Researcher: The target is a DUF86 domain-containing protein from Cyanophyceae: MNRDKSSLLDIFNAANRVLQFAKGMDKSVLATNEEKQSAILYQIIIIGEATKRLSPEFRSQYPEIPWKDIAGMRDILVHQYDKINATTLWDVVEKDIPELLELLNCLFPDFR

The starting nanobody, numbered sequentially like the target, is: EVQLVESGGGLVQAGGSLRLSCVASGIISRLIAMAWYRQPPGNERDWVATIMSRNTYYADSVKGRFTVSRDNAKNTLYLQMNSLEPEDTATYYCWDLPNKIWGQGTLVTVSS

Modeller: All structures and effects of sequence changes here are computed, not measured.

Researcher: The first design changes the nanobody's CDR2 loop: Arg54 to Leu and Tyr57 to Leu. Arg54 rests against target Lys95, its backbone hydrogen-bonding to target Glu99, and Tyr57 lies against target Pro66. How does predicted binding compare with the parent, the best design so far?

Modeller: Far behind it, with no reliable pose. Leucine lacks arginine's charge and tyrosine's ring, and either loss could matter.

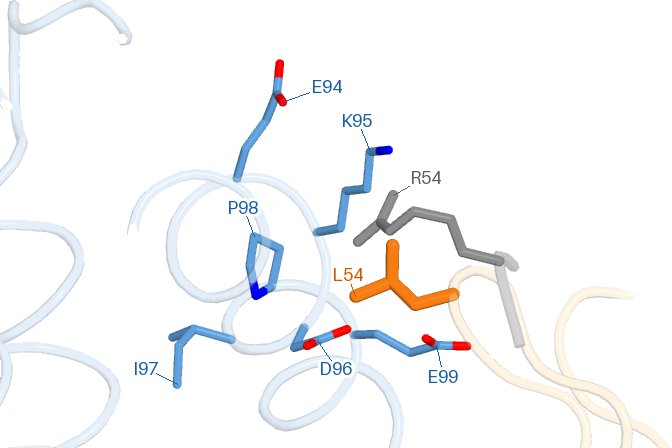
Arg54 to Leu, overlaid on the parent's pose near target Lys95 and Glu99, with old side chains gray, new ones orange and target residues blue. Only one of the repeated predictions is pictured each time, with dashes for its possible hydrogen bonds; a bond that most other predictions lack is treated as absent in the text.

Researcher: Next come Ile32 to Leu in CDR1, Asn55 to Asp and Tyr57 to Leu in CDR2, and Leu97 to Trp in CDR3. On the target, Ile32 touches Glu102, Asn55 hydrogen-bonds to Asp96 and Glu99, and Leu97 meets Glu64 and Leu107. Better, worse or a tie?

Modeller: Much worse, and the prediction finds no dependable placement. Aspartate may be repelled by the acids that asparagine bonded to, though the other substitutions could contribute.

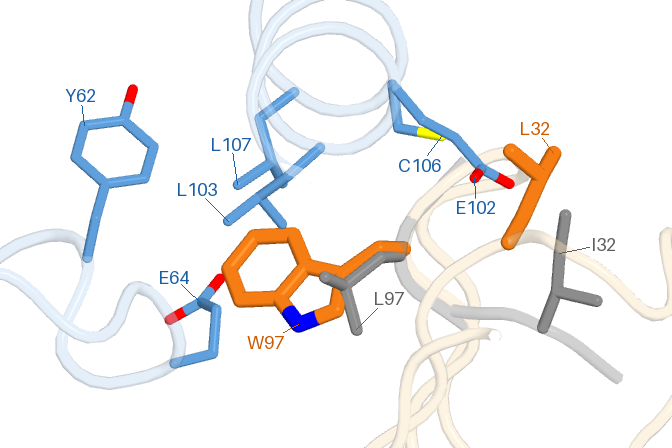
Leu97 to Trp and Ile32 to Leu, overlaid on the parent's pose near target Glu64, Glu102 and Leu107.

Researcher: Take Arg54 to Pro with Asn55 to Tyr, both at residues that bond to target Glu99. Stronger binder, weaker binder or no change?

Modeller: A far weaker predicted binder, its position uncertain. Proline has no backbone NH to donate and tyrosine is much bulkier than asparagine, so either might upset this turn.

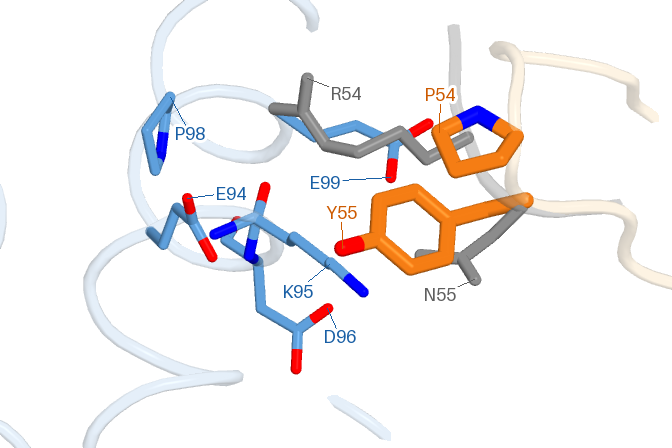
Asn55 to Tyr and Arg54 to Pro, overlaid on the parent's pose beside target Lys95, Asp96 and Glu99.

Researcher: Arg54 to Gly removes the side chain beside target Lys95, while Pro98 to Tyr replaces a CDR3 contact with target Cys106. Is binding diminished?

Modeller: Yes, sharply in the prediction, which yields no trustworthy complex. Both substitutions could make their loops more flexible.

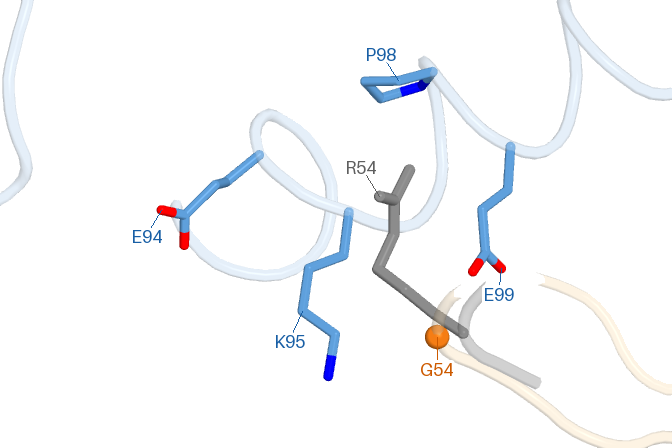
Arg54 to Gly near target Lys95 and Glu99.

Researcher: Should I expect Ile32 to Tyr, beside target Glu102, and Tyr57 to Ser, beside target Pro66, to leave binding intact?

Modeller: Expect a change for the worse, with no settled pose. Serine would cover little of the proline, but the bulk added at 32 may also be responsible.

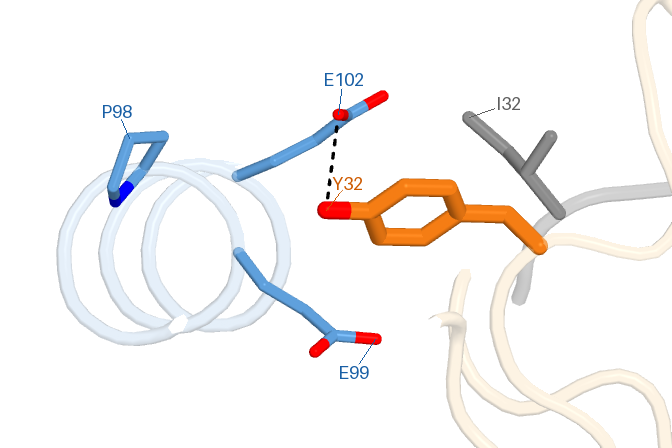
Ile32 to Tyr near target Glu99 and Glu102.

Researcher: What do Arg54 to His and Tyr57 to Asp, the residues against target Lys95 and Pro66, do to affinity?

Modeller: They greatly reduce predicted affinity, and the docking is unreliable. The pair makes CDR2 more negative, which probably suits this acidic surface poorly.

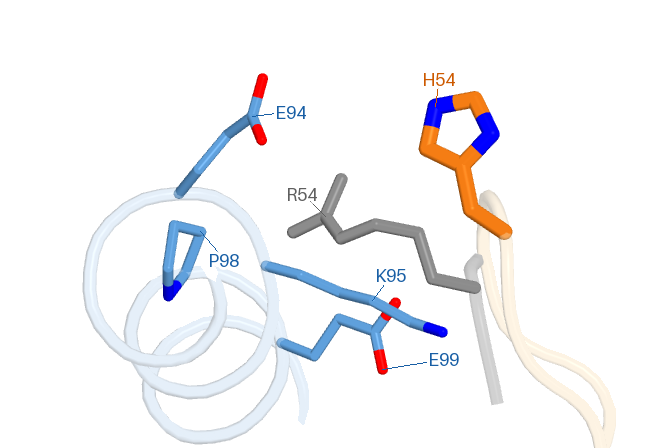
Arg54 to His beside target Lys95 and Glu99.

Researcher: How does Asn55 to Asp with Tyr57 to Phe stack up? The old residues bond to target Asp96 and Glu99 and touch target Pro66, respectively.

Modeller: Far behind the parent, with no credible modelled pose. Phenylalanine keeps the ring, so I suspect the new charge among the target's acids, although the missing hydroxyl is not tested separately.

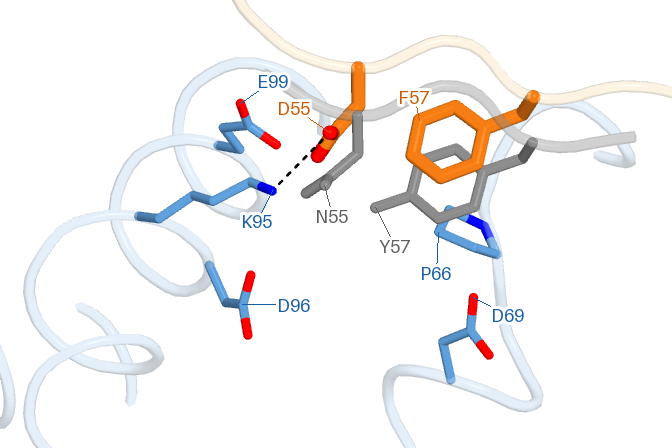
Asn55 to Asp and Tyr57 to Phe near target Pro66, Asp96 and Glu99.

Researcher: Now Met52 to Gln, Arg54 to Pro, Tyr57 to Arg and Leu97 to Lys. Met52, in CDR2, lies against target Glu99 and Leu103, and Leu97 against target Glu64 and Leu107. Better, worse or tied?

Modeller: Predicted to be much worse, without a clear binding position. Polar groups at 52 and 97 may sit badly against the target's leucines, and proline at 54 is another suspect.

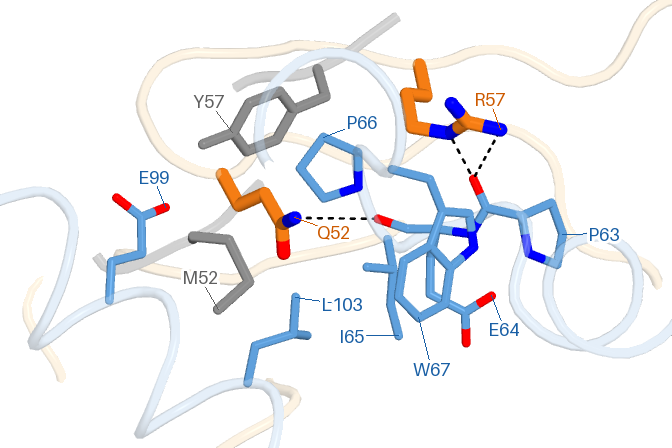
Met52 to Gln and Tyr57 to Arg near target Pro66, Glu99 and Leu103.

Researcher: Ala33, in CDR1, only grazes target Cys106. Does Ala33 to Leu give a stronger binder, a weaker one or no change?

Modeller: A far stronger predicted binder, which becomes the parent. Leu33 reaches target Glu99, Glu102 and Leu103, probably filling space that alanine left empty. Its neighbours adjust: the nanobody's Arg30 gains a salt bridge to target Glu102, and its Met52 shifts from target Leu103 toward Pro66.

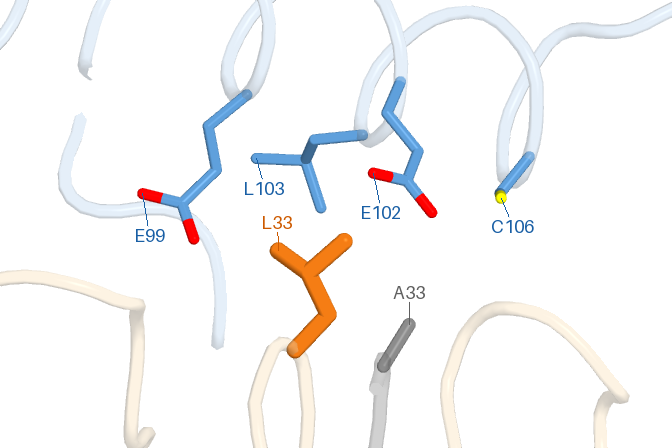
Ala33 to Leu among target Glu99, Glu102, Leu103 and Cys106.

Researcher: Consider Thr50 to Met and Tyr57 to Asp. Thr50, in CDR2, hydrogen-bonds to the backbone of target Glu64, and Tyr57 now touches target Pro66 and Asp69. Does binding suffer?

Modeller: Yes, predicted binding falls steeply and the pose becomes uncertain. Methionine lacks threonine's hydroxyl, and aspartate would face another aspartate, so both are plausible causes.

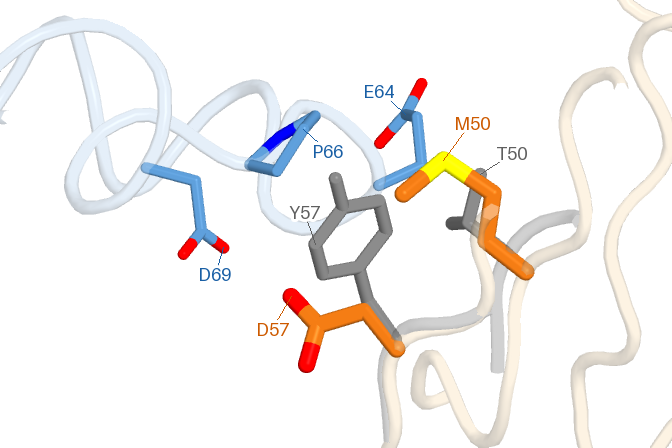
Thr50 to Met and Tyr57 to Asp, overlaid on the parent's pose near target Glu64, Pro66 and Asp69.

Researcher: In this parent, Arg54 touches target Lys95 and forms a salt bridge with target Asp96, while Leu97 touches target Leu107. Should Arg54 to Tyr with Leu97 to Met change binding?

Modeller: Yes, for the better in the prediction, and both carry forward. Tyr54 gives up the salt bridge but lies against target Lys95 and Glu99, its backbone bonding to the latter. Met97 spans target Glu64, Leu103 and Leu107. A broad ring and a flexible nonpolar chain may improve the fit, though their shares cannot be separated.

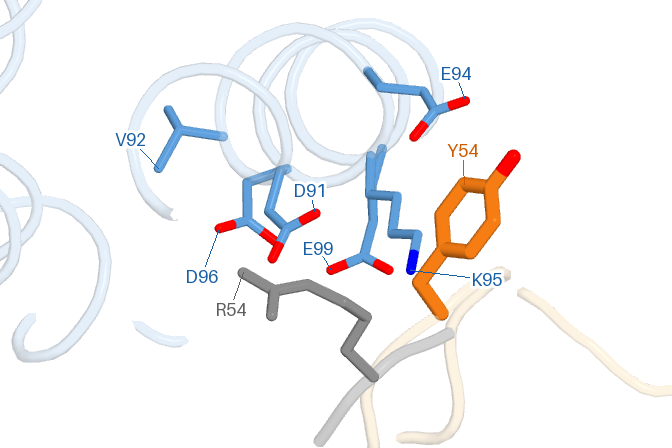
Arg54 to Tyr near target Lys95, Asp96 and Glu99.

Researcher: What do Met52 to Leu and Asn55 to Ser do to affinity? Met52 touches target Glu99 and Leu103, and Asn55 bonds to target Asp96 and Glu99.

Modeller: They leave predicted affinity about the same, so the parent stays. Leu52 keeps methionine's partners, and Ser55 holds target Glu99 through backbone and side chain. The lost bond to target Asp96 seems dispensable, or is offset elsewhere.

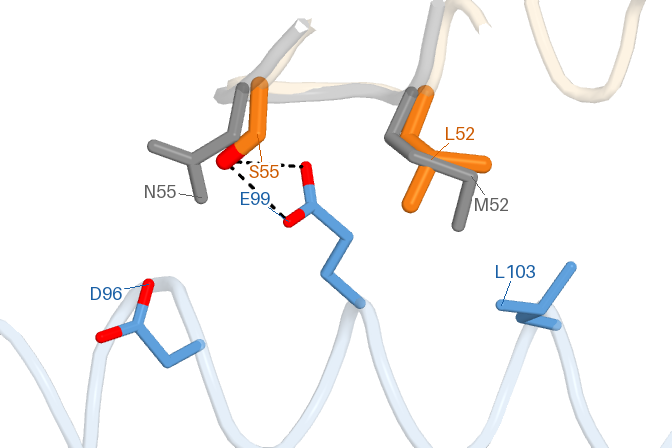
Asn55 to Ser and Met52 to Leu beside target Asp96, Glu99 and Leu103.

Researcher: Next are Arg30 to Glu, Ile32 to Leu, Thr50 to Val and Ser53 to Asn. At target Glu102, Arg30 makes a salt bridge, Ser53 a hydrogen bond and Ile32 a glancing contact. Thr50 bonds to target Glu64's backbone. Where does this design stand?

Modeller: Far behind the parent in predicted binding. Glu30 and Leu32 make no lasting contact, Val50 only brushes target Glu64, and Asn53 bonds through its backbone to target Glu99. Losing the polar links to target Glu102 and Glu64 probably explains the drop, with no single substitution isolated.

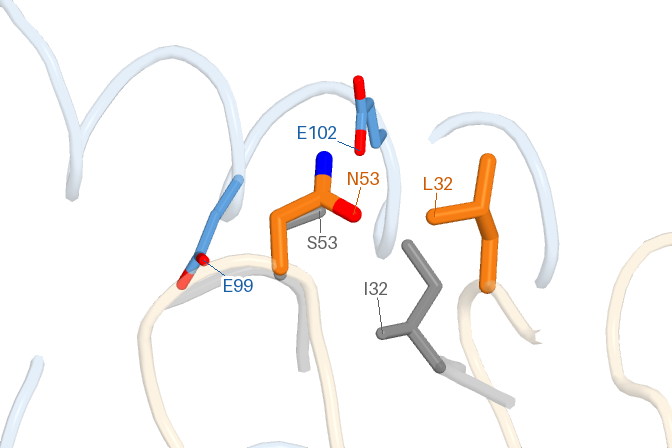
Ser53 to Asn and Ile32 to Leu near target Glu99 and Glu102.

Researcher: Take Ile32 to Thr, Leu33 to Ile, Thr50 to Ile and Tyr57 to Glu. Leu33 now meets target Glu102, Leu103 and Cys106, while Tyr57 touches target Pro66 and Asp69 and bonds to Glu99. Better, worse or a tie?

Modeller: Much worse, with no convincing predicted pose. Possible causes include the missing hydroxyl at 50, the different branching at 33 and an acid near target Asp69.

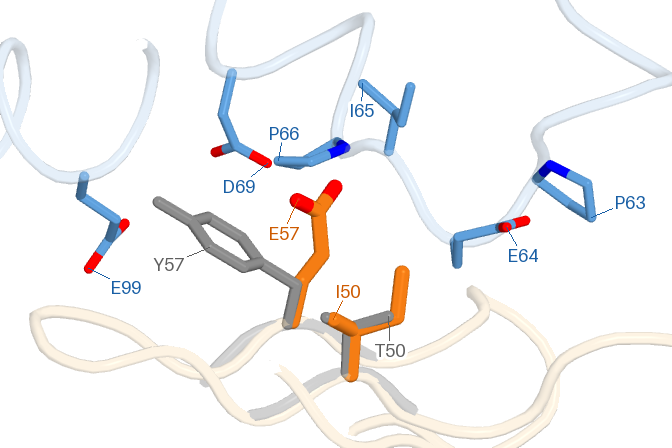
Tyr57 to Glu and Thr50 to Ile, overlaid on the parent's pose near target Glu64, Pro66 and Asp69.

Researcher: This design combines Met52 to Leu and Asn55 to Ser with Ser29 to His and Tyr57 to His. Ser29, in CDR1, has no stable target contact, and the others touch the same partners as before. Stronger, weaker or unchanged?

Modeller: A stronger predicted binder, and all four enter the parent. His57 stays against target Pro66 and Asp69, trading tyrosine's bond to target Glu99 for one to Asp69. His29 makes no persistent contact. Since Leu52 and Ser55 together were neutral, His57 is the likeliest contributor, though an indirect effect of His29 remains possible.

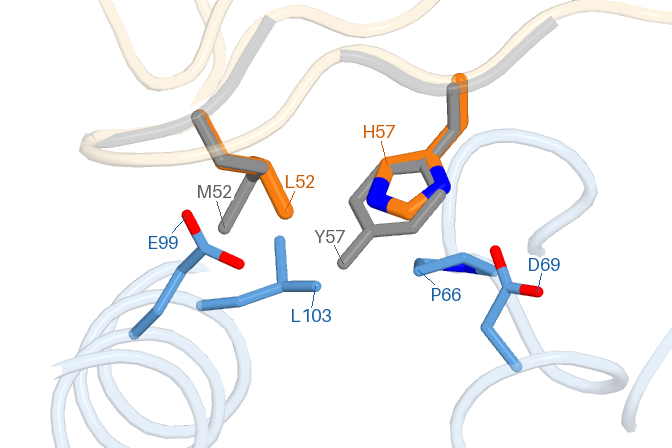
Tyr57 to His and Met52 to Leu near target Pro66, Asp69, Glu99 and Leu103.

Researcher: Ser53 bonds to target Glu99 through its backbone and also to Glu102, and His57 bonds to target Asp69. Do Ser53 to Leu and His57 to Leu diminish binding?

Modeller: Yes, greatly, as modelled. Leu53 scarcely reaches either glutamate, and Leu57 keeps only target Pro66. Leucine's side chain cannot hydrogen-bond to these acids, which probably explains the loss.

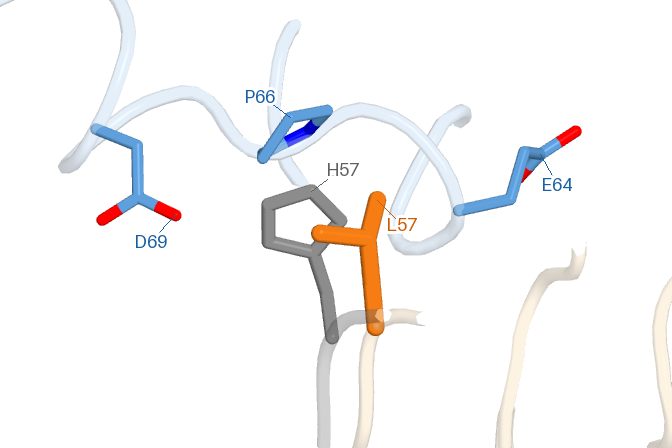
His57 to Leu near target Pro66 and Asp69.

Researcher: Leu52 sits against target Glu99 and Leu103. Should I expect Leu52 to Phe to preserve binding or change it?

Modeller: Expect a large change for the worse. Phe52 keeps those partners and adds target Pro66, but the nanobody's Leu33 loses touch with target Leu103. The rigid ring may crowd a space that accommodates methionine or leucine.

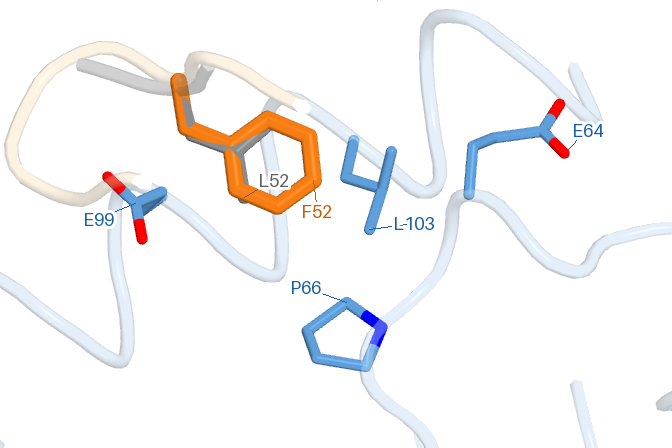
Leu52 to Phe among target Pro66, Glu99 and Leu103.

Researcher: Which design is best overall?

Modeller: The one carrying His29, Leu33, Leu52, Tyr54, Ser55, His57 and Met97. It has a confidently modelled interface and is predicted to bind far better than the start: EVQLVESGGGLVQAGGSLRLSCVASGIIHRLILMAWYRQPPGNERDWVATILSYSTHYADSVKGRFTVSRDNAKNTLYLQMNSLEPEDTATYYCWDMPNKIWGQGTLVTVSS

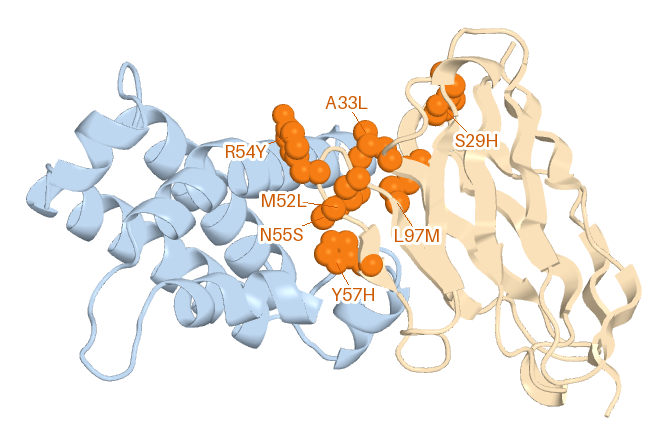
The final complex, with the target pale blue, the nanobody pale orange and side chains that differ from the start as orange spheres.

Researcher: What does this target want from a binder?

Modeller: The predictions favor nonpolar side chains around the target's helical Leu103, Cys106 and Leu107: leucine at nanobody position 33, the clearest single gain, leucine or methionine at 52, and methionine at 97 beside Pro98.

Around that patch, they favor polar partners for the target's acids. The nanobody's Arg30 and Ser53 engage target Glu102, the backbone from 53 to 55 and the Ser55 hydroxyl hold target Glu99, and His57 bonds to target Asp69 while covering Pro66. Its Tyr54 lies against target Lys95. Its Tyr37, Trp47 and Thr50 meet the target's loop at Pro63 and Glu64, and its Asp60 pairs with target Lys68.

They disfavor phenylalanine at 52 and, less certainly because these came with other substitutions, acids at 30, 55 or 57, proline or glycine at 54, and losing the hydroxyl at 50 or 53.